The target is the large ribosomal subunit protein mL67 from Schizosaccharomyces; the chain shown may be only one domain of it.

Target sequence: MLEKNKYLYIFRHIQTNQVLLSQGNVLKKTALFQLPYPLQKPVAPNGMRPAKLRKDHWVPLLKVEFPNESMFQSVFMQLLNYRKYRSVQPLTSDLLKLPIPVRRRKIMRQEVPNTIADLADILNKEKFPENSVRLQLSDKSDSEYADWPPSVQIDSEEIKLSRGFREKTTVDEAR

Starting binder, a 64-residue minibinder and our first "current lead": KEIDFYYFPFPPSEIPIAEKAKKEAKKEKTEEEIEKVIERIGKENGLGKITTTRIIIVIIRILR

Here is the predicted structure of the unmutated complex.
């Protein structure tokens, strides 16, 4: 099969709000390398990489259909580069004033809006034809994190989520 | 939707515009004046409303 991938999937962790980028609608274990380690000793205090992929802990955030594979690959690699760029930047003074546990939570909670803003920034720089990029969100209000170029058509239908993960709202999963 | 941009608040392409906005905003004395300056800079650079609002929030927070 020579079918070329032209879909970007972005997943969000249900508890930490960390983000993973994927070429497919099913996360591969290797996607975990996008998260801060532990890769080496000592484990960084802000290391938030789980030891294994729990697929039931990751839900779709958004899906993007590009006109072709080449455009997909360009945007996908730029998004990965943006994440690396953010990972080496100094923390702002506002973050440095916070207690470490609070600071970690704020950093992780910013991954969703930052990733959406980065996607929009890349799409605004690209010269894609009008309405050529289809964006579908799991929560349409998340489109409010960015200004979208004319090339982006935001689907009126949200990504349908599996009911299985929603059934845990009333029971402590500590068992 | 409340936006929290504490951790590196700007995509790379916005950084030069945000730095210009910060430099211009330092000359102003009130938040209202700062907002007006940044809105003007956003318009001049073709920025959308959400991007401009993000820059305003962050710059006011930095300058406090």
């Amino acid at each position: 099969m020579l079918e070329k991938n032209k879909y970007l999937y972005i997943f969000r962790h249900i508890q930490t709000n960390q983000v993973l980028l994927s070429q497919g609608n099913v996360l591969k274990k290797t996607a975990l390398f996008q998260l801060p380690y532990p890769l080496q000793k000592p484990v960084a205090p802000n290391g938030m990489r789980p030891a294994k992929l729990r697929k039931d802990h990751w839900v779709p955030l958004l899906k993007v259909e590009f006109p072709n594979e080449s455009m997909f690959q360009s945007v996908f690699m730029q998004l990965l580069n943006y994440r690396k760029y953010r990972s080496v930047q100094p923390l702002t003074s506002d973050l440095l004033k916070l207690p470490i546990p609070v600071r970690r939570r704020k950093i992780m909670r910013q991954e969703v809006p930052n990733t959406i803003a980065d996607l929009a920034d890349i799409l605004n720089k690209e010269k894609f034809p009008e309405n050529s990029v289809r964006l579908q969100l799991s929560d349409k209000s998340d489109s409010e994190y960015a200004d979208w170029p004319p090339s982006v058509q935001i689907d009126s239908e949200e990504i349908k989520l599996s009911r299985g993960f929603r059934e845990k709202t009333t029971v402590d999963e500590a068992r | 939707k409340e936006i929290d941009f504490y951790y590196f608040p700007f995509p790379p392409s916005e950084i030069p515009i945000a730095e210009k906005a910060k430099k211009e905003a330092k000359k102003e004395k009130t938040e209202e004046e700062i907002e007006k300056v940044i809105e003007r800079i956003g318009k001049e650079n073709g920025l959308g409303k959400i991007t401009t609002t993000r820059i305003i929030i962050v710059i006011i927070r930095i300058l406090r």

The structures here are computed models, and every verdict on binding comes from a predicted score for the interface, not from a measurement.

## K1N + F10E

Say we engineer K1N + F10E into the binder. Gain, loss, or no real change in binding? A loss, by prediction, so the current lead stays as it is. K1, in the binder's opening loop, forms salt bridges with the target's D139 and D142 and also contacts S141 and Y145. F10, further along the loop, only grazes the target's R86. The model places neither new side chain with confidence. One inference is that neutral asparagine cannot replace lysine's charge beside two acids, though F10E changes at the same time.

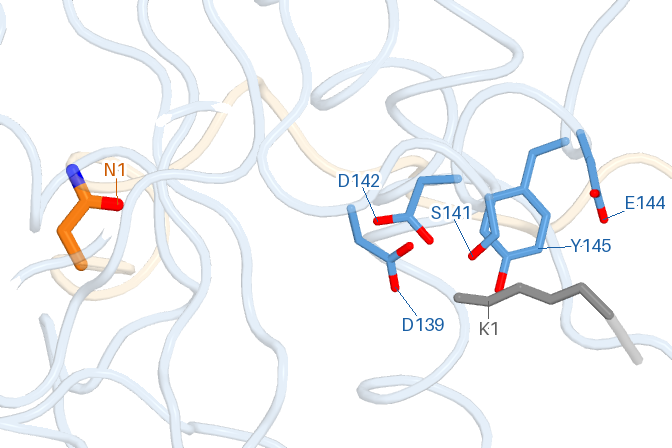
K1N, laid onto the earlier design's pose, near target residues D139, S141, D142, E144 and Y145 (old side chain gray, new one orange, target blue). In every panel, a dashed line is a polar contact in that particular model; the discussion ignores those that don't recur across predictions.

## K1L + I3F

Does K1L + I3F improve complementarity at the interface with the target? No, predicted binding worsens, and the lead is kept. K1 again starts with its salt bridges to the target's D139 and D142, while I3, two residues along the same loop, packs against Y145. Neither replacement gets a trustworthy position in the model. Leucine, like asparagine, carries no charge to offer those acids, which may be part of the cost. The mutant cannot tell us how much I3F adds.

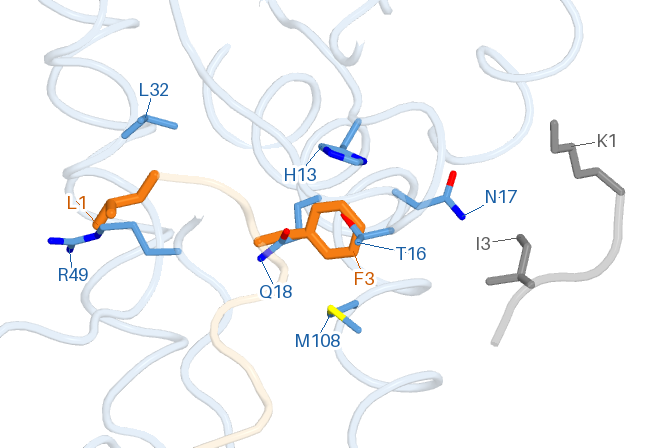
K1L + I3F, laid onto the earlier design's pose, with target residues H13, T16, N17, Q18, L32, R49 and M108.

## Y6Q

Is the Y6Q mutant an improvement over the current lead for binding the target? No, it's predicted to be on par, and the lead does not change. Y6 sits in the binder's loop against the target's D94, L95 and K106. Glutamine keeps only a light touch on T92. Elsewhere, K1 loses its contacts with S141, and the D4 side chain loses its hydrogen bond to Q110. So contacts disappear while the score holds, and the contacts don't explain why. Perhaps this tyrosine contributes little in this particular pose.

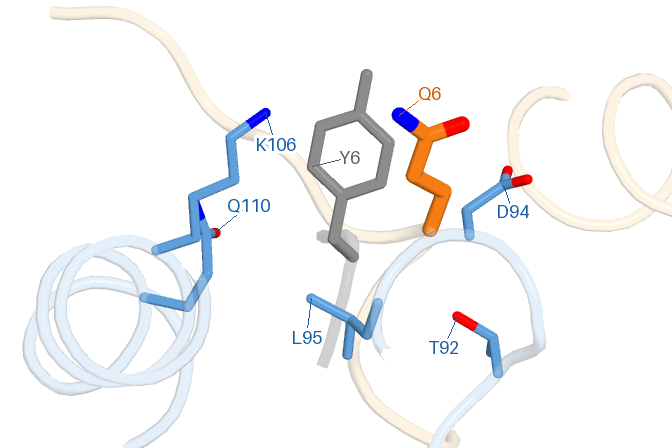
Y6Q beside target residues T92, D94, L95, K106 and Q110.

## D4N + F8Y + F10I + P12F

How would you comment on D4N + F8Y + F10I + P12F: does it favour or disfavour binding to the target? It strongly favours binding, by prediction, and all four mutations enter the current lead.

The binder shifts on the target. In the loop, D4 gives up a salt bridge with the target's K106, and the N4 side chain now hydrogen-bonds to the backbone of P90. Y8 keeps its backbone hydrogen bond to R86 but not the packing F8 had, and I10 gains a backbone bond to R86. At the start of helix 1, F12 still packs on Y82 and Y85, as P12 did, and its backbone now bonds to D118 and D121. Y6, itself unmutated, moves onto Y85.

A reasonable inference is that more aromatic contact helps, but four mutations arrive together and none can claim the credit.

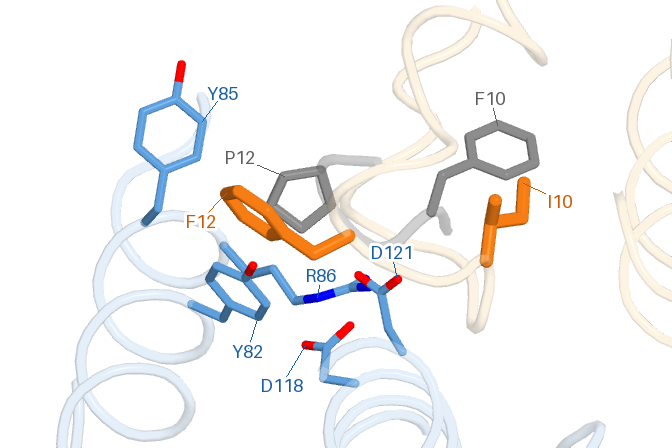
P12F and F10I with target residues Y82, Y85, R86, D118 and D121.

## P11L + R54H

Would you kindly tell me whether the P11L + R54H mutant is a gain or a loss for binding, in your view? Seemingly a loss, and a large one by prediction, so the four-mutation lead stands. P11, at the end of the binder's loop, packs on the target's D121; R54, in helix 3, makes only slight contact with Y145. The model is unsure where either new side chain goes. Leucine is bulkier than proline and may crowd this spot, but the mutant cannot separate that from the change at R54.

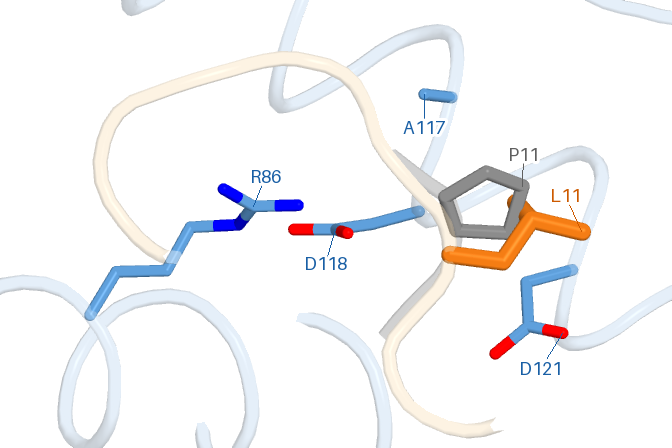
P11L with target residues R86, A117, D118 and D121.

## E2L + R54I

Could you be kind and say whether, after E2L + R54I, the binder attaches to the target better than before? No, it is predicted to attach far less well, and the lead is retained. E2, in the opening loop, packs on the target's T92; L2 merely brushes D94. In helix 3, I54 loses even the faint contact R54 had with Y145. S13 also stops packing on K125. Swapping charged glutamate for greasy leucine may suit this polar stretch poorly, but R54I shares the blame.

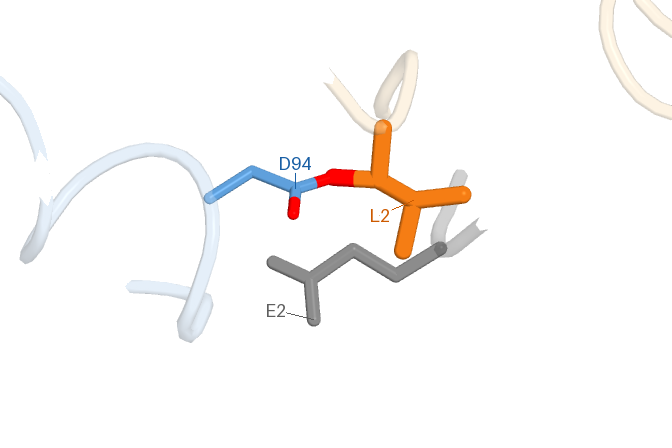
E2L near target residue D94, with the old binder laid onto the new pose.

## E2A + N4H + F12M + S13K

Say we engineer E2A + N4H + F12M + S13K into the binder. Gain, loss, or no real change in binding? A large predicted loss; the lead carries on. All four positions are in use beforehand: E2 packs on the target's T92, the N4 side chain bonds to the backbone of P90, F12 packs on Y82 and Y85, and S13 bonds to D121 and K125. Afterwards none of the new side chains has a reliable placement. Methionine lacks the aromatic ring that faces two target tyrosines, a likely cost, though not one isolated here.

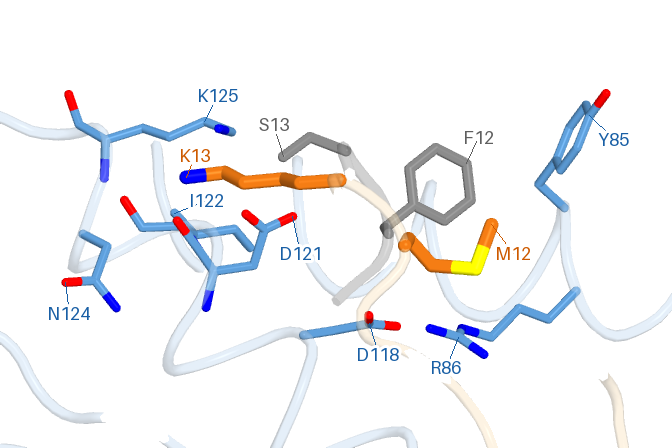
F12M + S13K, laid onto the earlier design's pose, with target residues Y85, R86, D118, D121, I122, N124 and K125.

## P11K + T51Y

Does P11K + T51Y improve complementarity at the interface with the target? No, predicted binding worsens greatly, and the lead is unchanged. P11 packs on the target's D121, and T51, in helix 3, makes a backbone hydrogen bond to D147. Neither K11 nor Y51 is positioned confidently. On charge alone, lysine near an aspartate sounds attractive, yet the prediction is poor. Both new side chains are much larger than the old ones, so crowding is a fair inference, with no way to say at which site.

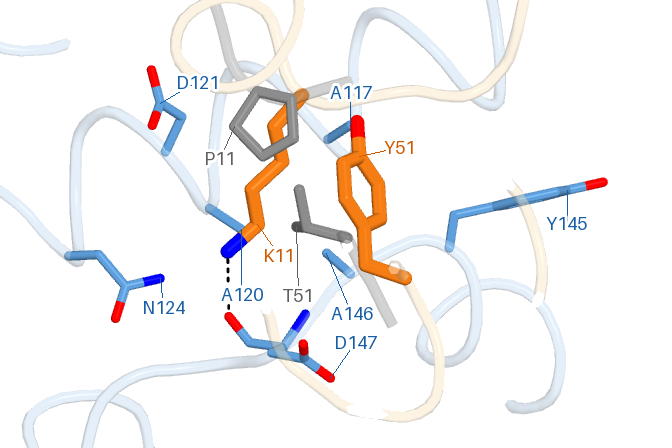
P11K + T51Y with target residues A117, A120, D121, N124, Y145, A146 and D147.

## E14M + I50R

Is the E14M + I50R mutant an improvement over the current lead for binding the target? Yes, a predicted improvement, and both mutations join the lead. E14, in helix 1, is an acid close to the target's acidic D121; M14 touches D121 lightly without the like charge. In helix 3, I50 packs on A146 and D147. R50 keeps those contacts and the backbone bond to D147, packs on E144 too, and adds a side-chain hydrogen bond to E144's backbone. S13 loses its bond to K125. Both mutations make the binder less negative beside target acids, which probably helps, but their shares cannot be divided.

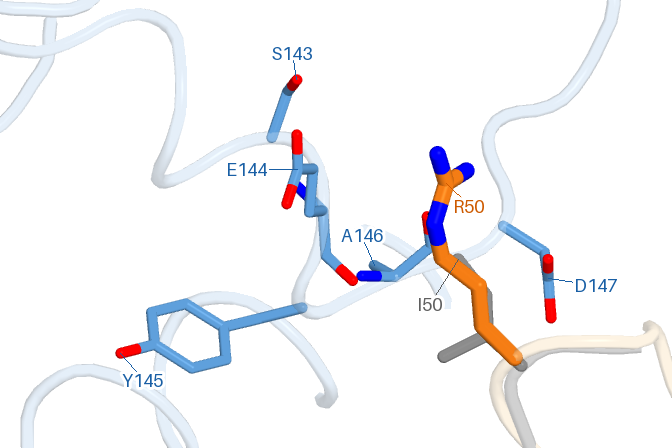
I50R with target residues S143, E144, Y145, A146 and D147.

## Y6A + I10F

How would you comment on Y6A + I10F: does it favour or disfavour binding to the target? It disfavours binding, strongly so by prediction, and the lead stays put. In the current pose, Y6 packs on the target's Y85, R86 and Q89 and makes a backbone bond to R86, as does I10. After the change, neither residue has a dependable position. Alanine removes a whole aromatic ring, a plausible cause, but I10F changes the same loop at the same time.

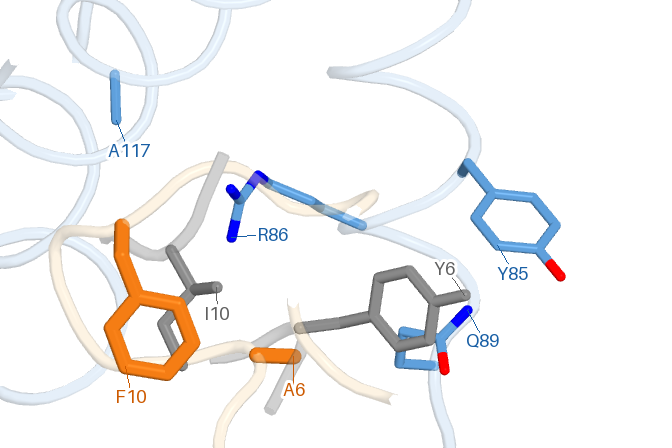
Y6A + I10F with target residues Y85, R86, Q89 and A117.

## Y6A

Would you kindly tell me whether the Y6A mutant, this time alone, is a gain or a loss for binding, in your view? Seemingly a loss, again a large one by prediction, so the lead is kept. A6 retains the backbone bond to the target's R86 and some packing on Q89, but loses the packing on Y85 and R86. F12 also comes away from R86, while Y7 and P11 pick up small contacts with Q89 and A117. With one mutation, the inference is firmer: the aromatic side chain matters here, beyond what the backbone supplies.

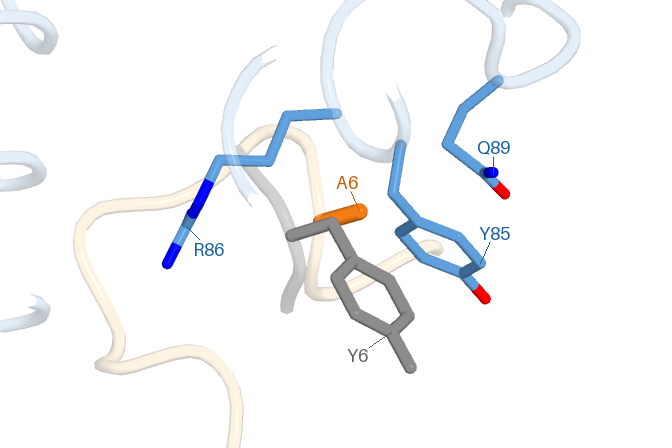
Y6A with target residues Y85, R86 and Q89.

## F12E

Could you be kind and say whether, after F12E, the binder attaches to the target better than before? No, it is predicted to attach far less well, and the lead holds. F12, opening helix 1, packs on the target's Y82, Y85 and R86, with a backbone bond to D118. E12 has no position the model trusts. Glutamate trades an aromatic ring for a negative charge near the acids D118 and D121, which probably accounts for much of the loss.

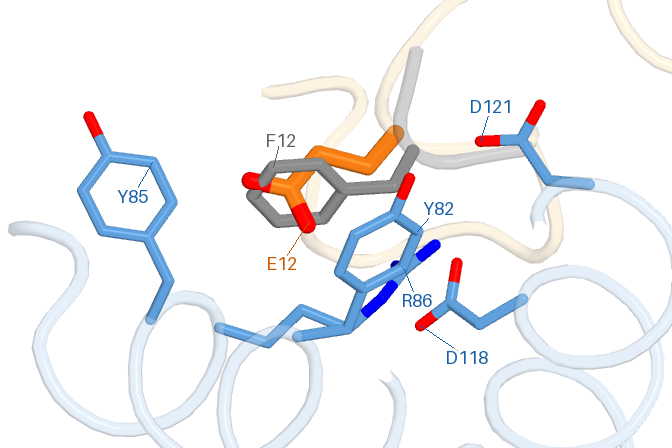
F12E with target residues Y82, Y85, R86, D118 and D121.

## P11G

Say we engineer P11G into the binder. Gain, loss, or no real change in binding? A predicted gain, and G11 enters the current lead. P11 packs on the target's D121; G11 makes only light contact with R86, A117, D118 and D121. Fewer firm contacts and a better score: the contacts alone don't explain this. Glycine is the smallest residue, so relief of crowding is one possible inference, and no more than that.

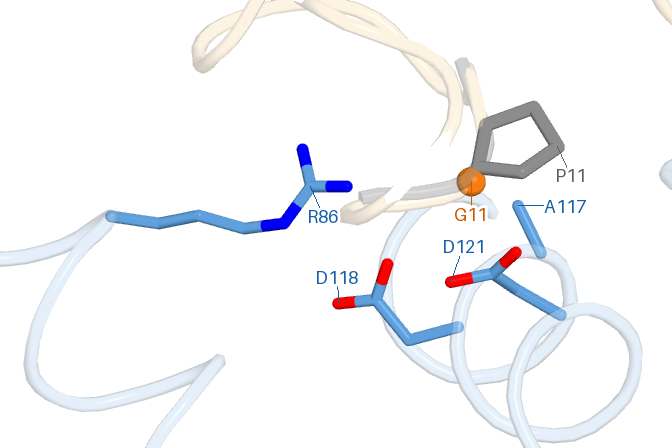
P11G with target residues R86, A117, D118 and D121.

## Y7E

Does Y7E improve complementarity at the interface with the target? No, predicted binding worsens, and the lead remains. The Y7 side chain, in the loop, hydrogen-bonds to the backbone of the target's Q89 and P90 and packs on L95 and I107. E7 only skims Q110. S13 and R54 gain hydrogen bonds, to K125 and to the backbone of Y145, but Y6 loses its packing on Y85 and R86. A charged side chain is a poor match for greasy L95 and I107, which likely contributes.

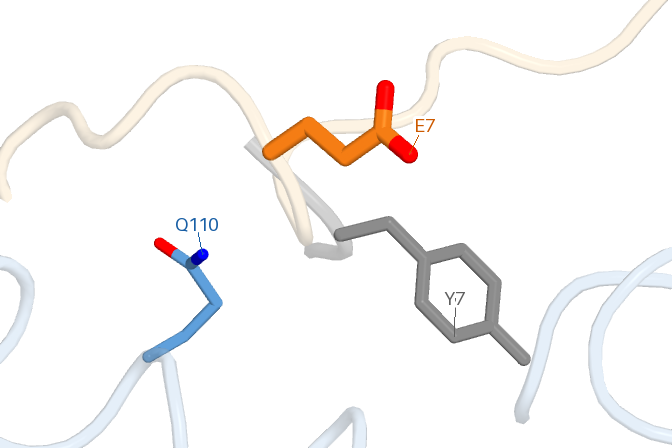
Y7E near target residue Q110, with the old binder laid onto the new pose.

## Y6Q, revisited

Is the Y6Q mutant an improvement over the current lead for binding the target? No, it's a large step backward by prediction, and the lead stays. The same mutation was on par in the starting design, where Y6 lay against the target's D94, L95 and K106. Now Y6 packs on Y85, R86 and Q89. Q6 has no lasting contact, and the whole pose differs. Glutamine is polar but not aromatic, so the ring's loss probably matters more in this setting.

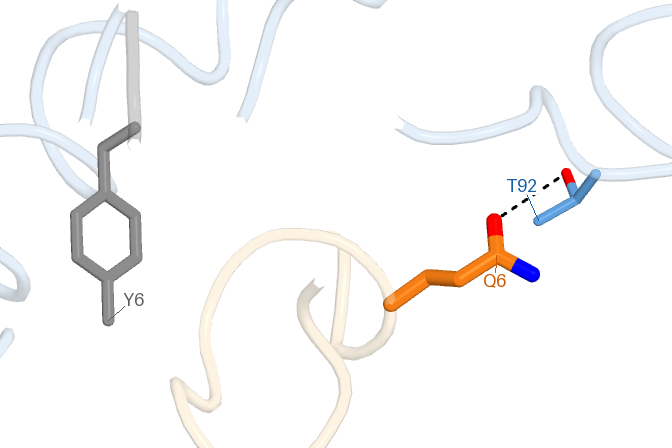
Y6Q near target residue T92, with the old binder laid onto the new pose.

## Y7S

How would you comment on Y7S: does it favour or disfavour binding to the target? It disfavours binding, by prediction, and the lead is untouched. S7 gives up the side-chain bonds to the backbone of the target's Q89 and P90 and the packing on L95 and I107, leaving faint contact with R86, Q110 and N114. Y6 gains a backbone bond to N114 but loses Y85. Serine is polar and uncharged yet still falls short, so the inference is that tyrosine's larger aromatic surface is needed.

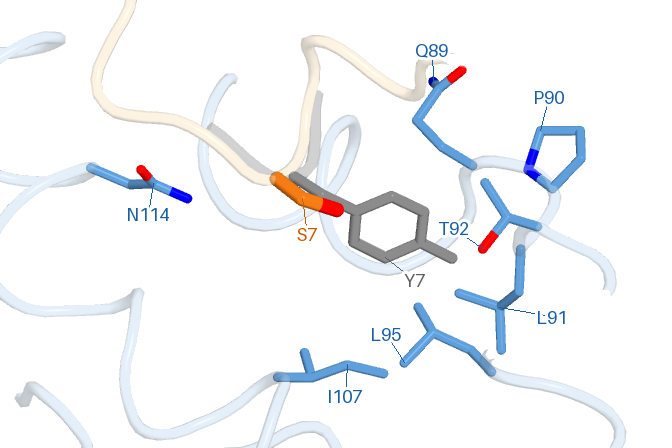
Y7S with target residues Q89, P90, L91, T92, L95, I107 and N114.

## Y6Q + Y8V + I10V + I15V

Would you kindly tell me whether the Y6Q + Y8V + I10V + I15V mutant is a gain or a loss for binding, in your view? Seemingly a loss, and a large one by prediction; the lead survives. Q6 makes backbone bonds to the target's R86 and N114 and packs on Q89, but no longer reaches Y85. V8 and V10 lose their backbone bonds to R86, and V15, in helix 1, loses a slight touch on it. E2 also lets go of T92 and S93. Losing the ring at position 6 fits the result, though the three valines may add to it.

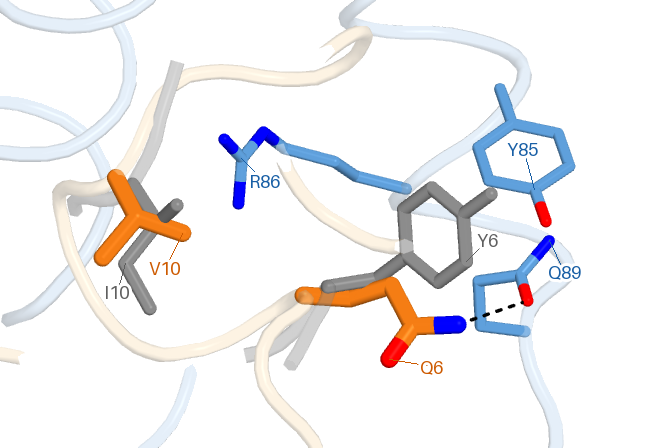
Y6Q + I10V with target residues Y85, R86 and Q89.

## K36E

Could you be kind and say whether, after K36E, the binder attaches to the target better than before? No, about as before, by prediction, and the lead is not changed. K36 lies in helix 2 and has no steady contact with the target; neither has E36. Even a full reversal of charge seems to matter little this far from the interface.

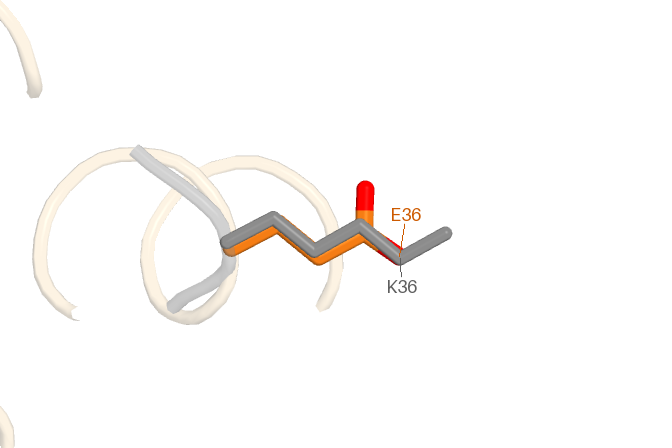
K36E, with no target residue close enough to be drawn.

## Y6Q + Y7E

Say we engineer Y6Q + Y7E into the binder. Gain, loss, or no real change in binding? A large predicted loss, and the lead stands. Q6 keeps only a backbone bond, now to the target's Q110, and E7 barely reaches that same residue. The pose shifts: Y8 loses its backbone bond to R86, and R50 loses its side-chain bond to E144's backbone and its packing on A146. Removing two neighbouring aromatic rings is the likely cause, in line with each single mutation in this pose.

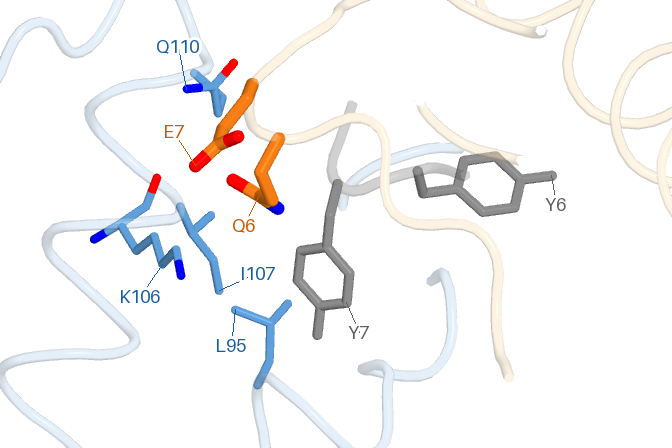
Y7E + Y6Q with target residues L95, K106, I107 and Q110, the old binder laid onto the new pose.

The best design overall is therefore the lead carrying D4N, F8Y, F10I, P11G, P12F, E14M and I50R, predicted to bind far better than the start: KEINFYYYPIGFSMIPIAEKAKKEAKKEKTEEEIEKVIERIGKENGLGKRTTTRIIIVIIRILR

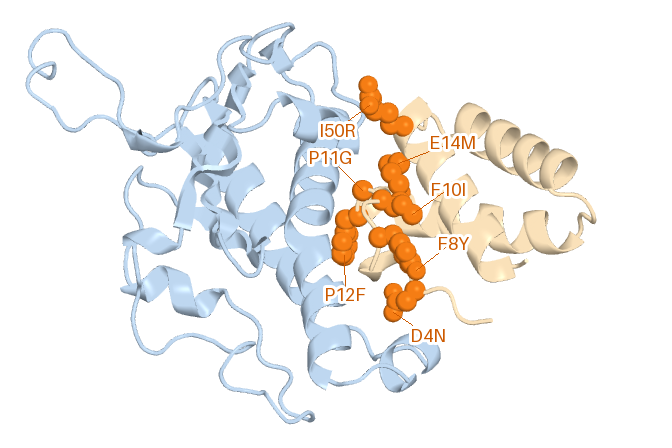
The whole final complex, target pale blue and binder pale orange, with the side chains that differ from the start as orange spheres.

## What this target wants from a binder

The predictions favor an aromatic stretch running from the loop into helix 1. Y6 should stay a tyrosine against the target's Y85, R86 and Q89: alanine and glutamine each fail alone in this pose, though glutamine was neutral in the original one. Y7 should also stay aromatic, between L95 and I107; glutamate and serine both cost binding. Position 12 favors phenylalanine against Y82 and Y85. Glutamate fails there alone, and methionine failed in company.

Position 11 favors something small. Glycine helps by itself, while leucine and lysine appeared only in losing combinations. At position 50, arginine suits the acidic patch around E144 and D147, with the caveat that E14M came with it. N4, Y8 and I10 belong to the winning set of four, so their separate worth is unknown. E2, S13 and T51 make useful-looking contacts, but they were changed only alongside other residues.

What do the predictions advise against? Removing the rings at 6, 7 or 12, placing an acid at 7 or 12, and, more tentatively, adding bulk at 11. K1's charge seemed to matter in the starting pose, but K1 is not among the final design's main contacts. K36, far from the target, looks free to vary. Whether any of these designs truly binds remains unknown.